# Mutating a minibinder against a response regulator receiver domain

The target was a response regulator receiver domain-containing protein from Terriglobus.

Target sequence: MKAYNVLVIDDNRARCQGLAELLTLQGFEAYAEFGGTEGIARARSLRPDAVLLDLHMPDMDGVEVMTMLRDDPSMQSVAIILLTAEGSPVSTHGSDAFLTFPFETTTLTSVLLGCIMRRKQTK

Starting binder sequence: SSLRYWVRELRTLHNAFPLSVEDFIDMAEAYIEHGDEEDAENAREWLELIKYIASAMEEALDKIEEALRAL

Predicted starting complex, target first:
């Protein structure tokens, strides 16, 4: 059966690749993009089931990426999960959830699937 | 602390539930009433996810219990 597509957007290449590899092991089809601009372009072409989006990217922060994706009508079905090293991100409006490092693999998978399925249920 | 970590994990898992229990029951009742193939597939998907999240929550609860015993 075809797995859900997940795009990881994080300018920390090792972390981004590591998350994509972890998600692949969990049965997702995971893709990595290492910047906000590249991430937005890839999200639009791929139209993934979910985006894992790092909040703290130096060139274009994750809130900016999230806003641009949510303003795009073709991205309404895409779940957006924010990743942060801090427990209380200032702006989480527009995202479906957030995860604070560190977290368990099962927590990551649970959040992704829950958000994806919720988007499938609701318009 | 270990307690703080697992309490946060539990909260995150609770918030990950995609449907309320009532919404799941509504989906199950629709399947019973109609036998609709789409409703049955949706119910199976949600059940698997709910069981997955419930298992993760049980682990977190076990860790919390362990942390409390260390106090």
């Amino acid at each position: 059966m075809k797995a859900y597509n997940v795009l990881v957007i994080d300018d920390n290449r090792a972390r981004c690749q590591g998350l994509a590899e972890l998600l692949t092991l969990q049965g997702f089809e995971a893709y990595a993009e290492f910047g906000g601009t590249e991430g937005i372009a890839r999200a639009r072409s791929l139209r993934p089931d979910a985006v894992l989006l790092d909040l703290h990217m130096p060139d274009m922060d994750g809130v900016e990426v999230m806003t641009m994706l949510r303003d795009d009508p073709s991205m309404q079905s895409v779940a957006i999960i924010l990743l942060t090293a801090e427990g209380s991100p200032v702006s989480t409006h527009g995202s479906d959830a957030f995860l604070t490092f560190p977290f368990e693999t099962t927590t990551l998978t649970s959040v992704l699937l829950g958000c994806i399925m919720r988007r499938k249920q609701t318009k | 602390s270990s307690l703080r970590y697992w309490v946060r994990e539990l909260r995150t898992l609770h918030n990950a539930f995609p449907l309320s229990v009532e919404d799941f029951i509504d989906m199950a009742e629709a399947y019973i009433e109609h036998g609709d193939e789409e409703d049955a597939e949706n119910a199976r998907e949600w059940l698997e996810l709910i069981k997955y999240i419930a298992s993760a929550m049980e682990e977190a609860l076990d860790k919390i219990e362990e942390a409390l015993r260390a106090l």

Every structure and outcome here was predicted by computation, and none was measured.

## Trial 1: p.Glu9Met, p.Trp46Met

The binder mutations p.Glu9Met and p.Trp46Met were predicted to be strongly deleterious relative to the parent, here the starting design. In the binder's first helix, Glu9 had packed against target Phe103, Glu104 and Thr107, hydrogen-bonding to Thr107 and the Glu104 backbone. In its second helix, Trp46 had covered target Met117 and Gln121. Methionine offers neither a carboxylate nor a broad ring, and the variant could not be placed reliably.

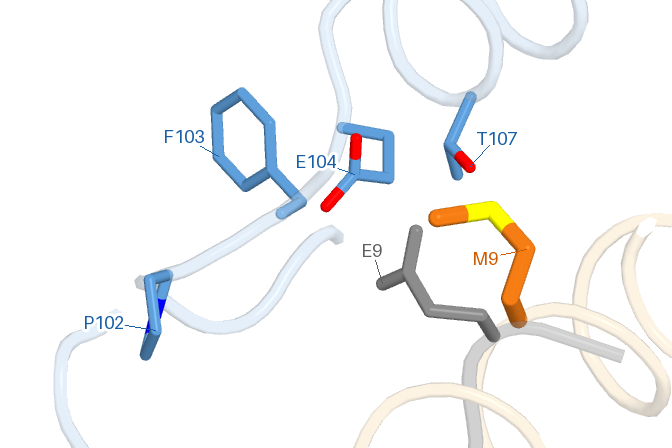
p.Glu9Met overlaid on the parent's pose, with the old side chain gray, the new orange, and target Phe103, Glu104 and Thr107 blue. Here and below, any dashes link polar atoms that lie close in one sampled model; the discussion ignores those that don't recur across predictions.

## Trial 2: p.Leu13Ala, p.Asn15Ile, p.Glu45Pro

Predicted binding was greatly reduced by p.Leu13Ala, p.Asn15Ile and p.Glu45Pro, and the binding mode became uncertain. Binder Leu13 had rested on target Thr107, while binder Asn15 was peripheral. Binder Glu45 had engaged target Tyr4 by a hydrogen bond, Met117 by packing and Lys120 by a salt bridge. Proline removed its charge and may have distorted the second helix.

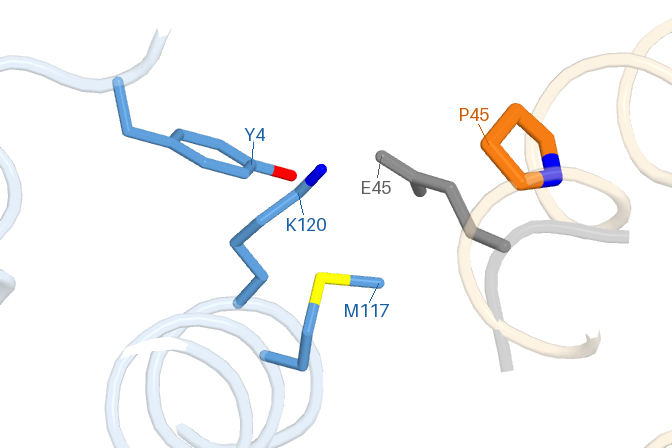
p.Glu45Pro overlaid on the parent's pose, near target Tyr4, Met117 and Lys120.

## Trial 3: p.Arg8Leu, p.Glu9Arg, p.Ala56Gln

Together, p.Arg8Leu, p.Glu9Arg and p.Ala56Gln were expected to reduce affinity sharply. No dependable complex emerged. Leucine cannot reproduce the hydrogen bonds from binder Arg8 to the backbone of target Thr100 and Pro102, and position 9 had its charge reversed. Binder Ala56 had only grazed target Thr106 and Ser110.

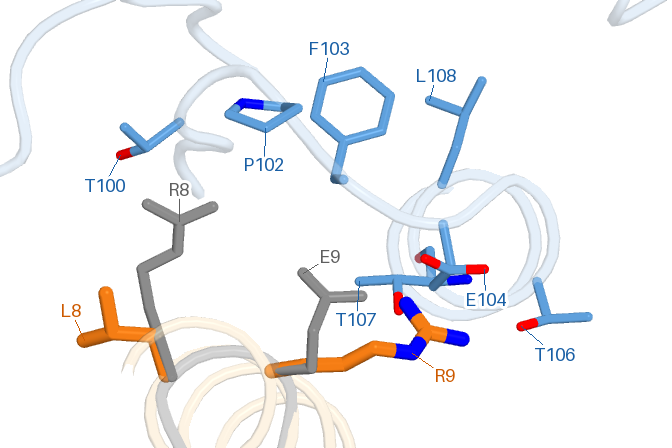
p.Glu9Arg and p.Arg8Leu overlaid on the parent's pose, near target Thr100, Pro102 and Glu104.

## Trial 4: p.Leu13Ala, p.Tyr52Met

Pairing p.Leu13Ala with p.Tyr52Met was predicted to be very harmful. The binder gave up leucine's bulk beside target Thr107 and an aromatic ring over target Thr109 and Ser110. Poorer packing from both helices was a plausible cause, although the new geometry was unreliable.

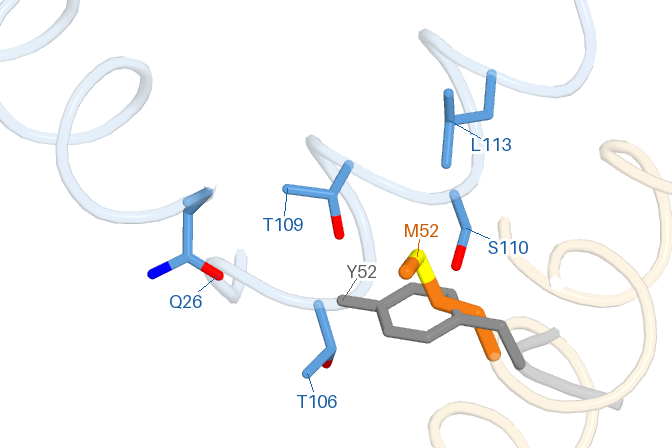
p.Tyr52Met with target Thr109 and Ser110.

## Trial 5: p.Glu9Arg, p.Ala56Arg

The mutations p.Glu9Arg and p.Ala56Arg were predicted to diminish binding severely, leaving the binder's placement in doubt. Binder Glu9 had sat near the like charge of target Glu104, so a cation might seem suitable. Arginine, however, cannot accept a backbone hydrogen bond as glutamate can. Added bulk at binder position 56 may also have interfered.

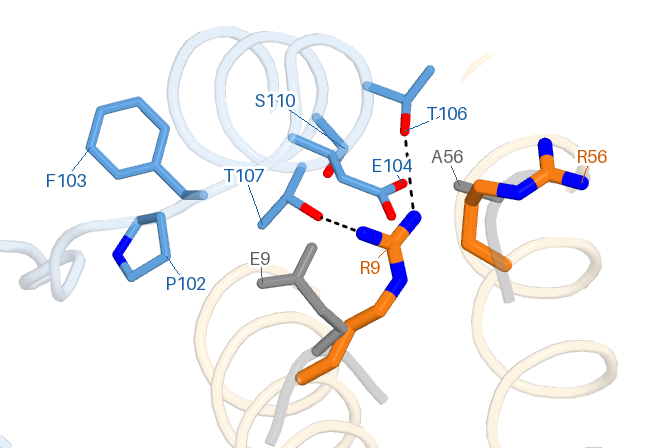
p.Glu9Arg and p.Ala56Arg with target Glu104, Thr106 and Ser110.

## Trial 6: p.Arg8Thr, p.Leu19Ala, p.Ala56Ser

With p.Arg8Thr, p.Leu19Ala and p.Ala56Ser, predicted binding was reduced. The short binder Thr8 lost arginine's hold on target Thr100 and Pro102, while positions 19 and 56 stayed marginal. Binder Ala16 also let go of target Val111 and Arg118. Gains elsewhere, including a salt bridge from binder Asp23 to target Arg118, apparently did not compensate.

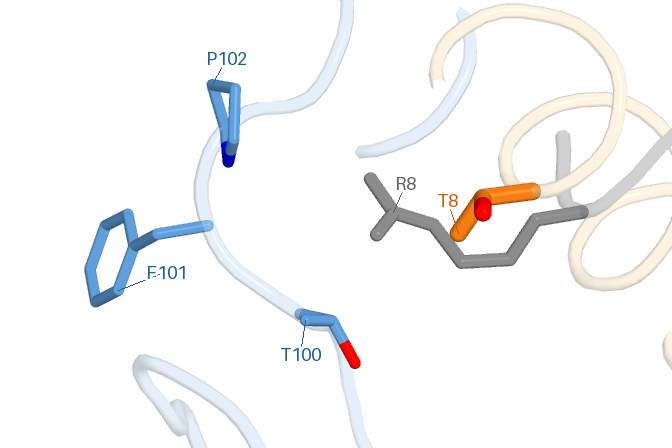
p.Arg8Thr with target Thr100, Phe101 and Pro102.

## Trial 7: p.Glu9Ile, p.Glu45Trp, p.Trp46Leu

Combining p.Glu9Ile, p.Glu45Trp and p.Trp46Leu was predicted to be highly deleterious. The carboxylates facing target Thr107 and Lys120 disappeared, and the side chain covering target Met117 and Gln121 shrank. No trustworthy arrangement resulted, and the individual effects could not be separated.

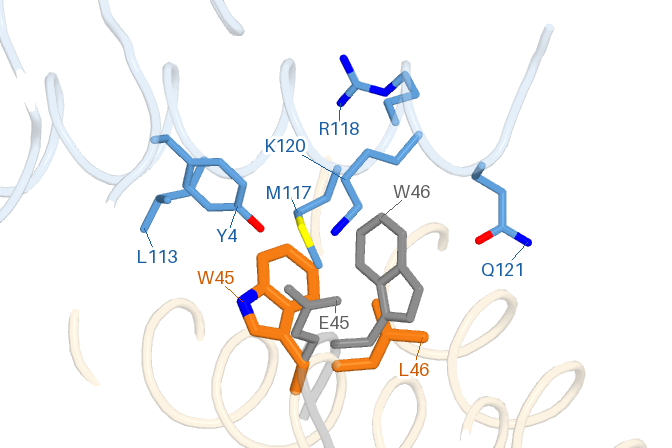
p.Glu45Trp and p.Trp46Leu overlaid on the parent's pose, near target Met117, Lys120 and Gln121.

## Trial 8: p.Glu45Tyr

Alone, p.Glu45Tyr was expected to reduce affinity. Binder Tyr45 still hydrogen-bonded to target Tyr4 and packed against both it and target Met117, while binder Tyr52 gained a hydrogen bond to target Thr109. The neutral ring could not keep the salt bridge to target Lys120, which probably mattered more in this parent.

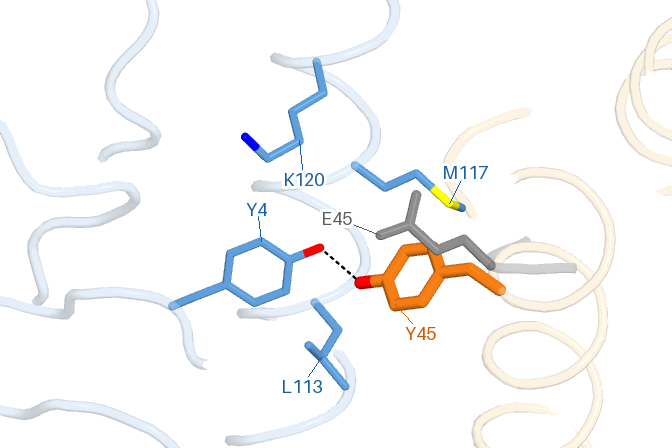
p.Glu45Tyr with target Tyr4, Met117 and Lys120.

## Trial 9: p.Glu9Ala, p.Asn15Glu, p.Leu19Phe

Introducing p.Glu9Ala, p.Asn15Glu and p.Leu19Phe was predicted to diminish binding greatly, with no clear docking geometry. Binder Asn15 and Leu19 had merely brushed target Arg118 and Gln121, respectively. Loss of the well-connected binder Glu9 was therefore the likeliest cause, though it was not isolated.

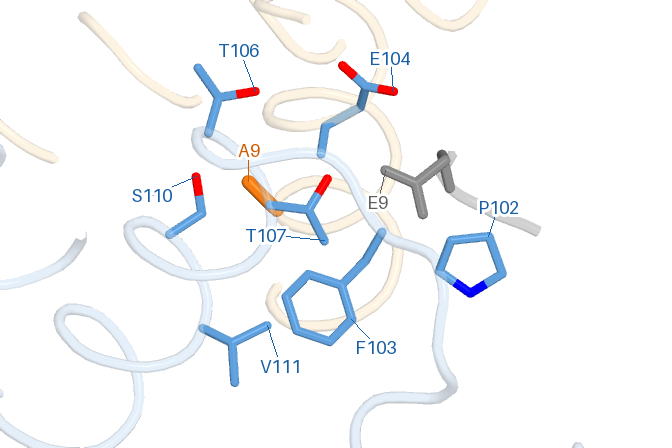
p.Glu9Ala overlaid on the parent's pose, near target Phe103, Glu104 and Thr107.

## Trial 10: p.Ile53Leu

The mutation p.Ile53Leu was predicted to be harmful. Ile53, in the binder's second helix, had leaned on target Ser110, whereas leucine made no lasting contact. The backbone of binder Phe17 also lost its hydrogen bond to target Arg118. Because the two side chains are isomers, shape probably made the difference.

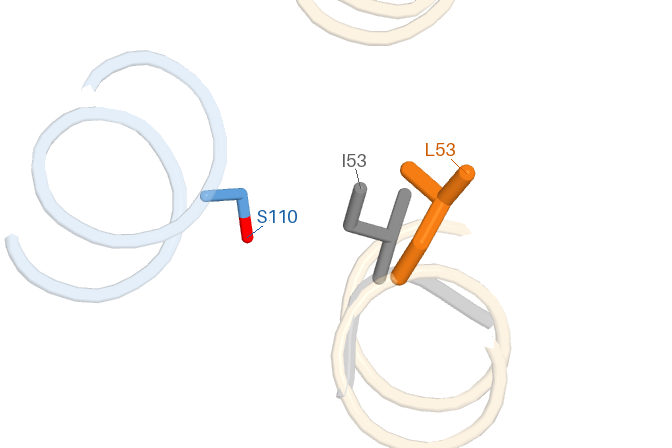
p.Ile53Leu with target Ser110.

## Trial 11: p.Glu9Gly, p.Glu45Leu

After p.Glu9Gly and p.Glu45Leu, predicted binding was much reduced and the interface was ill defined. Neither replacement could supply the glutamates' polar links to target Glu104, Thr107, Tyr4 and Lys120. Glycine may also have loosened the binder's first helix.

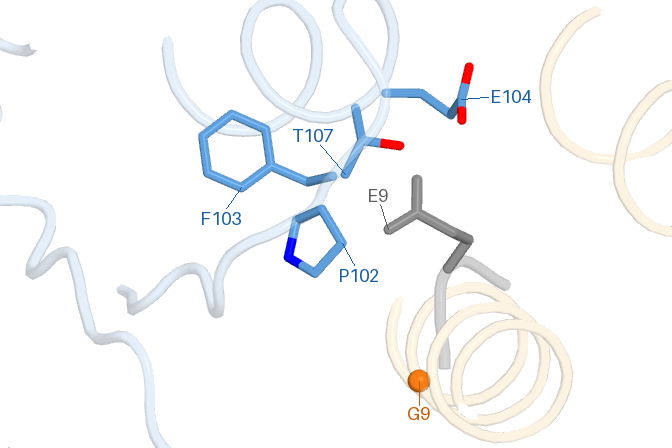
p.Glu9Gly overlaid on the parent's pose, near target Glu104 and Thr107.

## Trial 12: p.Met27Tyr

The mutation p.Met27Tyr was predicted to boost binding and was carried forward. Met27, in the binder's first helix, had scarcely reached target Gln121. Tyrosine, a ring with a polar tip, packed against that glutamine and hydrogen-bonded to its backbone and side chain.

Nearby shifts may have contributed. Binder Asp23 formed a salt bridge with target Arg118, and binder Asn42 and Trp46 settled against target Gln121 and Gly114, respectively. The backbones of binder Ala16 and Phe17 released target Arg118.

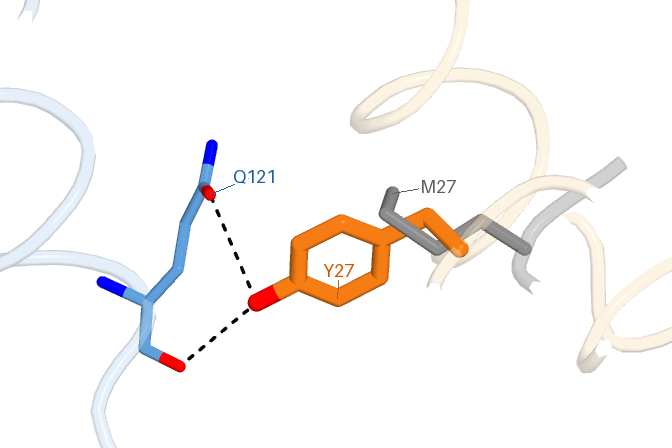
p.Met27Tyr with target Gln121.

## Trial 13: p.Asp23Glu, p.Ile53Thr

Jointly, p.Asp23Glu and p.Ile53Thr were predicted to be beneficial, and both entered the parent. Binder Thr53 replaced packing against target Ser110 with a hydrogen bond. Unlike leucine, threonine keeps isoleucine's beta branch, and its hydroxyl suits a serine partner. Binder Glu23 lost the salt bridge to target Arg118, making threonine the more plausible contributor, although neither mutation was tested alone.

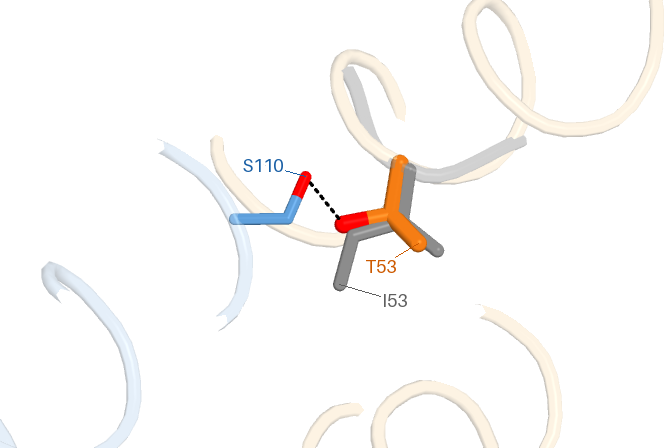
p.Ile53Thr with target Ser110.

## Trial 14: p.Tyr5Lys, p.Leu19Tyr, p.Asn42Asp

The set p.Tyr5Lys, p.Leu19Tyr and p.Asn42Asp was expected to reduce affinity greatly. Binder Tyr5 had spread across target Pro102, Phe103 and Glu104, hydrogen-bonding to the last. Lysine made a salt bridge to target Glu104 but lost those hydrogen bonds and the wider packing. Binder Asp42 left target Gln121, while binder Tyr19 met target Arg118. The new charge pair apparently could not offset the losses.

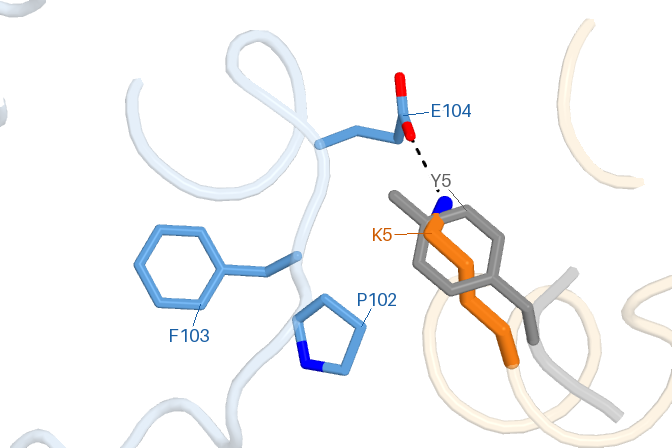
p.Tyr5Lys with target Pro102, Phe103 and Glu104.

## Trial 15: p.Ser20Gln, p.Asn42Tyr, p.Glu45Asp

Predicted binding was improved by p.Ser20Gln, p.Asn42Tyr and p.Glu45Asp, and all were retained. Binder Ser20 had lacked a stable partner, but the longer glutamine hydrogen-bonded to target Ser110. Binder Tyr42 maintained packing against target Gln121, whereas the shorter binder Asp45 lost the hydrogen bond that glutamate had by then made to that residue. Binder Glu23 gained a salt bridge to target Arg118. The new polar links may have outweighed the loss.

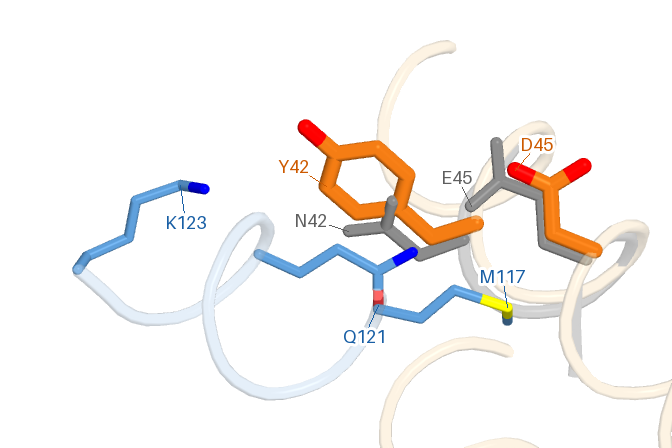
p.Glu45Asp and p.Asn42Tyr with target Met117, Gln121 and Lys123.

## Trial 16: p.Leu19Met, p.Ala60Val

The pair p.Leu19Met and p.Ala60Val was predicted to be neutral and was not kept. Binder Met19 lay against target Gly114 and Arg118, where leucine had only skimmed the arginine, and binder position 60 remained without a partner. The contacts did not explain why extra packing brought no gain.

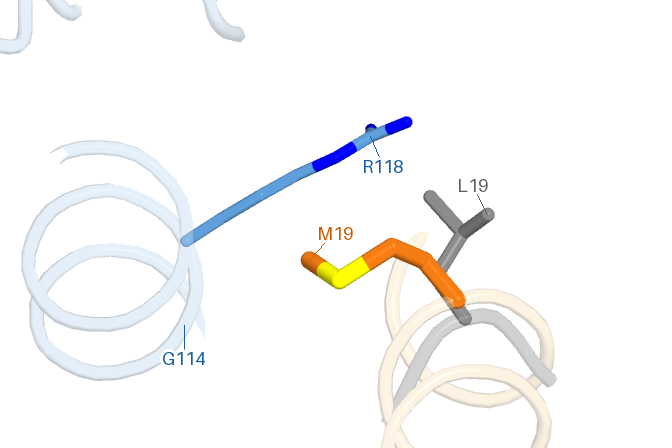
p.Leu19Met with target Gly114 and Arg118.

## Trial 17: p.Tyr27Phe

With p.Tyr27Phe, predicted binding was essentially unchanged, and the parent stood. Binder Phe27 lost the hydrogen bond to the backbone of target Gln121 but preserved the packing. This suggested that the ring mattered more than its hydroxyl.

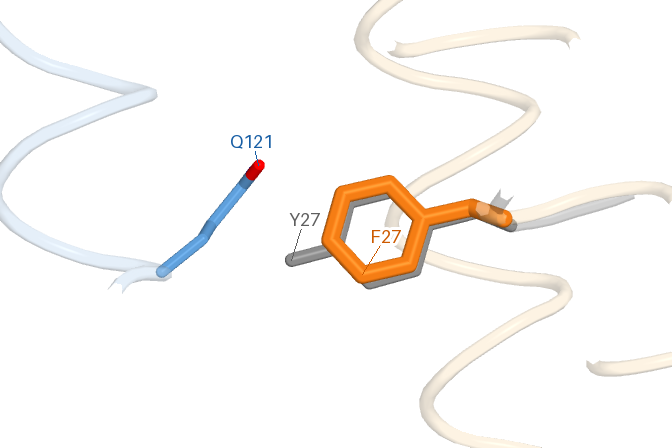
p.Tyr27Phe with target Gln121.

## Trial 18: p.Leu19Met, p.Tyr27Phe

Combining p.Leu19Met with p.Tyr27Phe was predicted to be harmless but did not displace the parent. Methionine again touched target Gly114 and Arg118, and phenylalanine rested against target Gln121 without a hydrogen bond. Both binder positions appeared tolerant of conservative change.

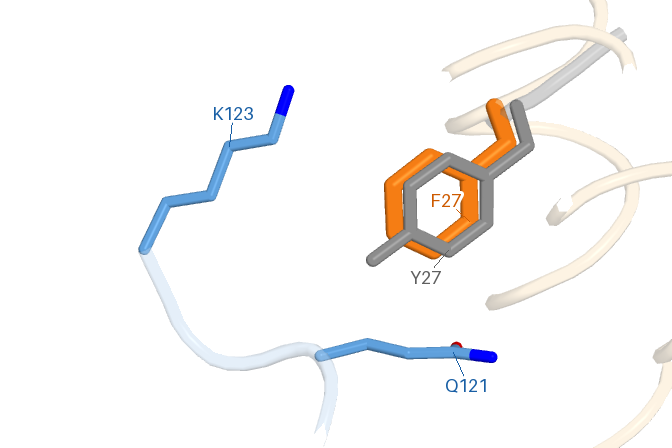
p.Tyr27Phe with target Gln121 and Lys123.

## Trial 19: p.Glu9Met, p.Thr12Asn, p.Tyr52Val

The mutations p.Glu9Met, p.Thr12Asn and p.Tyr52Val were predicted to be severely deleterious, and the complex could not be modelled with confidence. In the parent, Glu9 had hydrogen-bonded to target Glu104 and Thr107, and binder Thr12 had packed against that threonine. Binder Tyr52 had covered target Thr106, Thr109 and Ser110, a span probably too wide for valine.

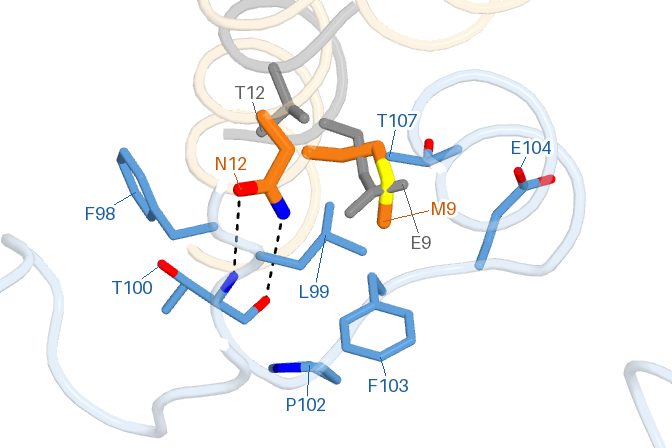
p.Glu9Met and p.Thr12Asn with target Phe103, Glu104 and Thr107.

## What the target wants from a binder

The best design came from trial 15 and carried p.Ser20Gln, p.Asp23Glu, p.Met27Tyr, p.Asn42Tyr, p.Glu45Asp and p.Ile53Thr. Its predicted binding was greatly improved over the start, with a confidently modelled interface.

Final binder sequence: SSLRYWVRELRTLHNAFPLQVEEFIDYAEAYIEHGDEEDAEYARDWLELIKYTASAMEEALDKIEEALRAL

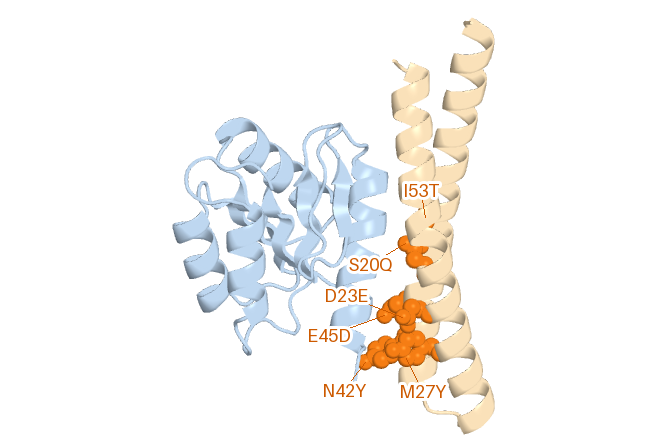
The final complex, with the target pale blue, the binder pale orange and side chains that differ from the start as orange spheres.

At the target loop from Thr100 to Glu104, the predictions favored keeping the binder's aromatic Tyr5, long cationic Arg8 and acidic Glu9, all hydrogen-bonded to target backbone. Binder Arg8 also paired with target Glu86 in the final model. Every variant lacking Glu9 fared far worse, although each carried other mutations.

Along the adjoining target helix, the favored binder packed with Thr12, Leu13, Trp46, Leu49 and Tyr52. It offered polar Gln20 and Thr53 to target Ser110, an acid at position 23 to target Arg118, and aromatic rings at positions 27 and 42 to target Gln121. Tyrosine and phenylalanine served about equally at position 27.

The predictions disfavored leucine at binder position 53 and tyrosine in place of the acid at 45. On the less direct evidence of combined mutations, they also argued against replacing binder Arg8 or Glu9, or removing the rings at positions 5, 46 and 52.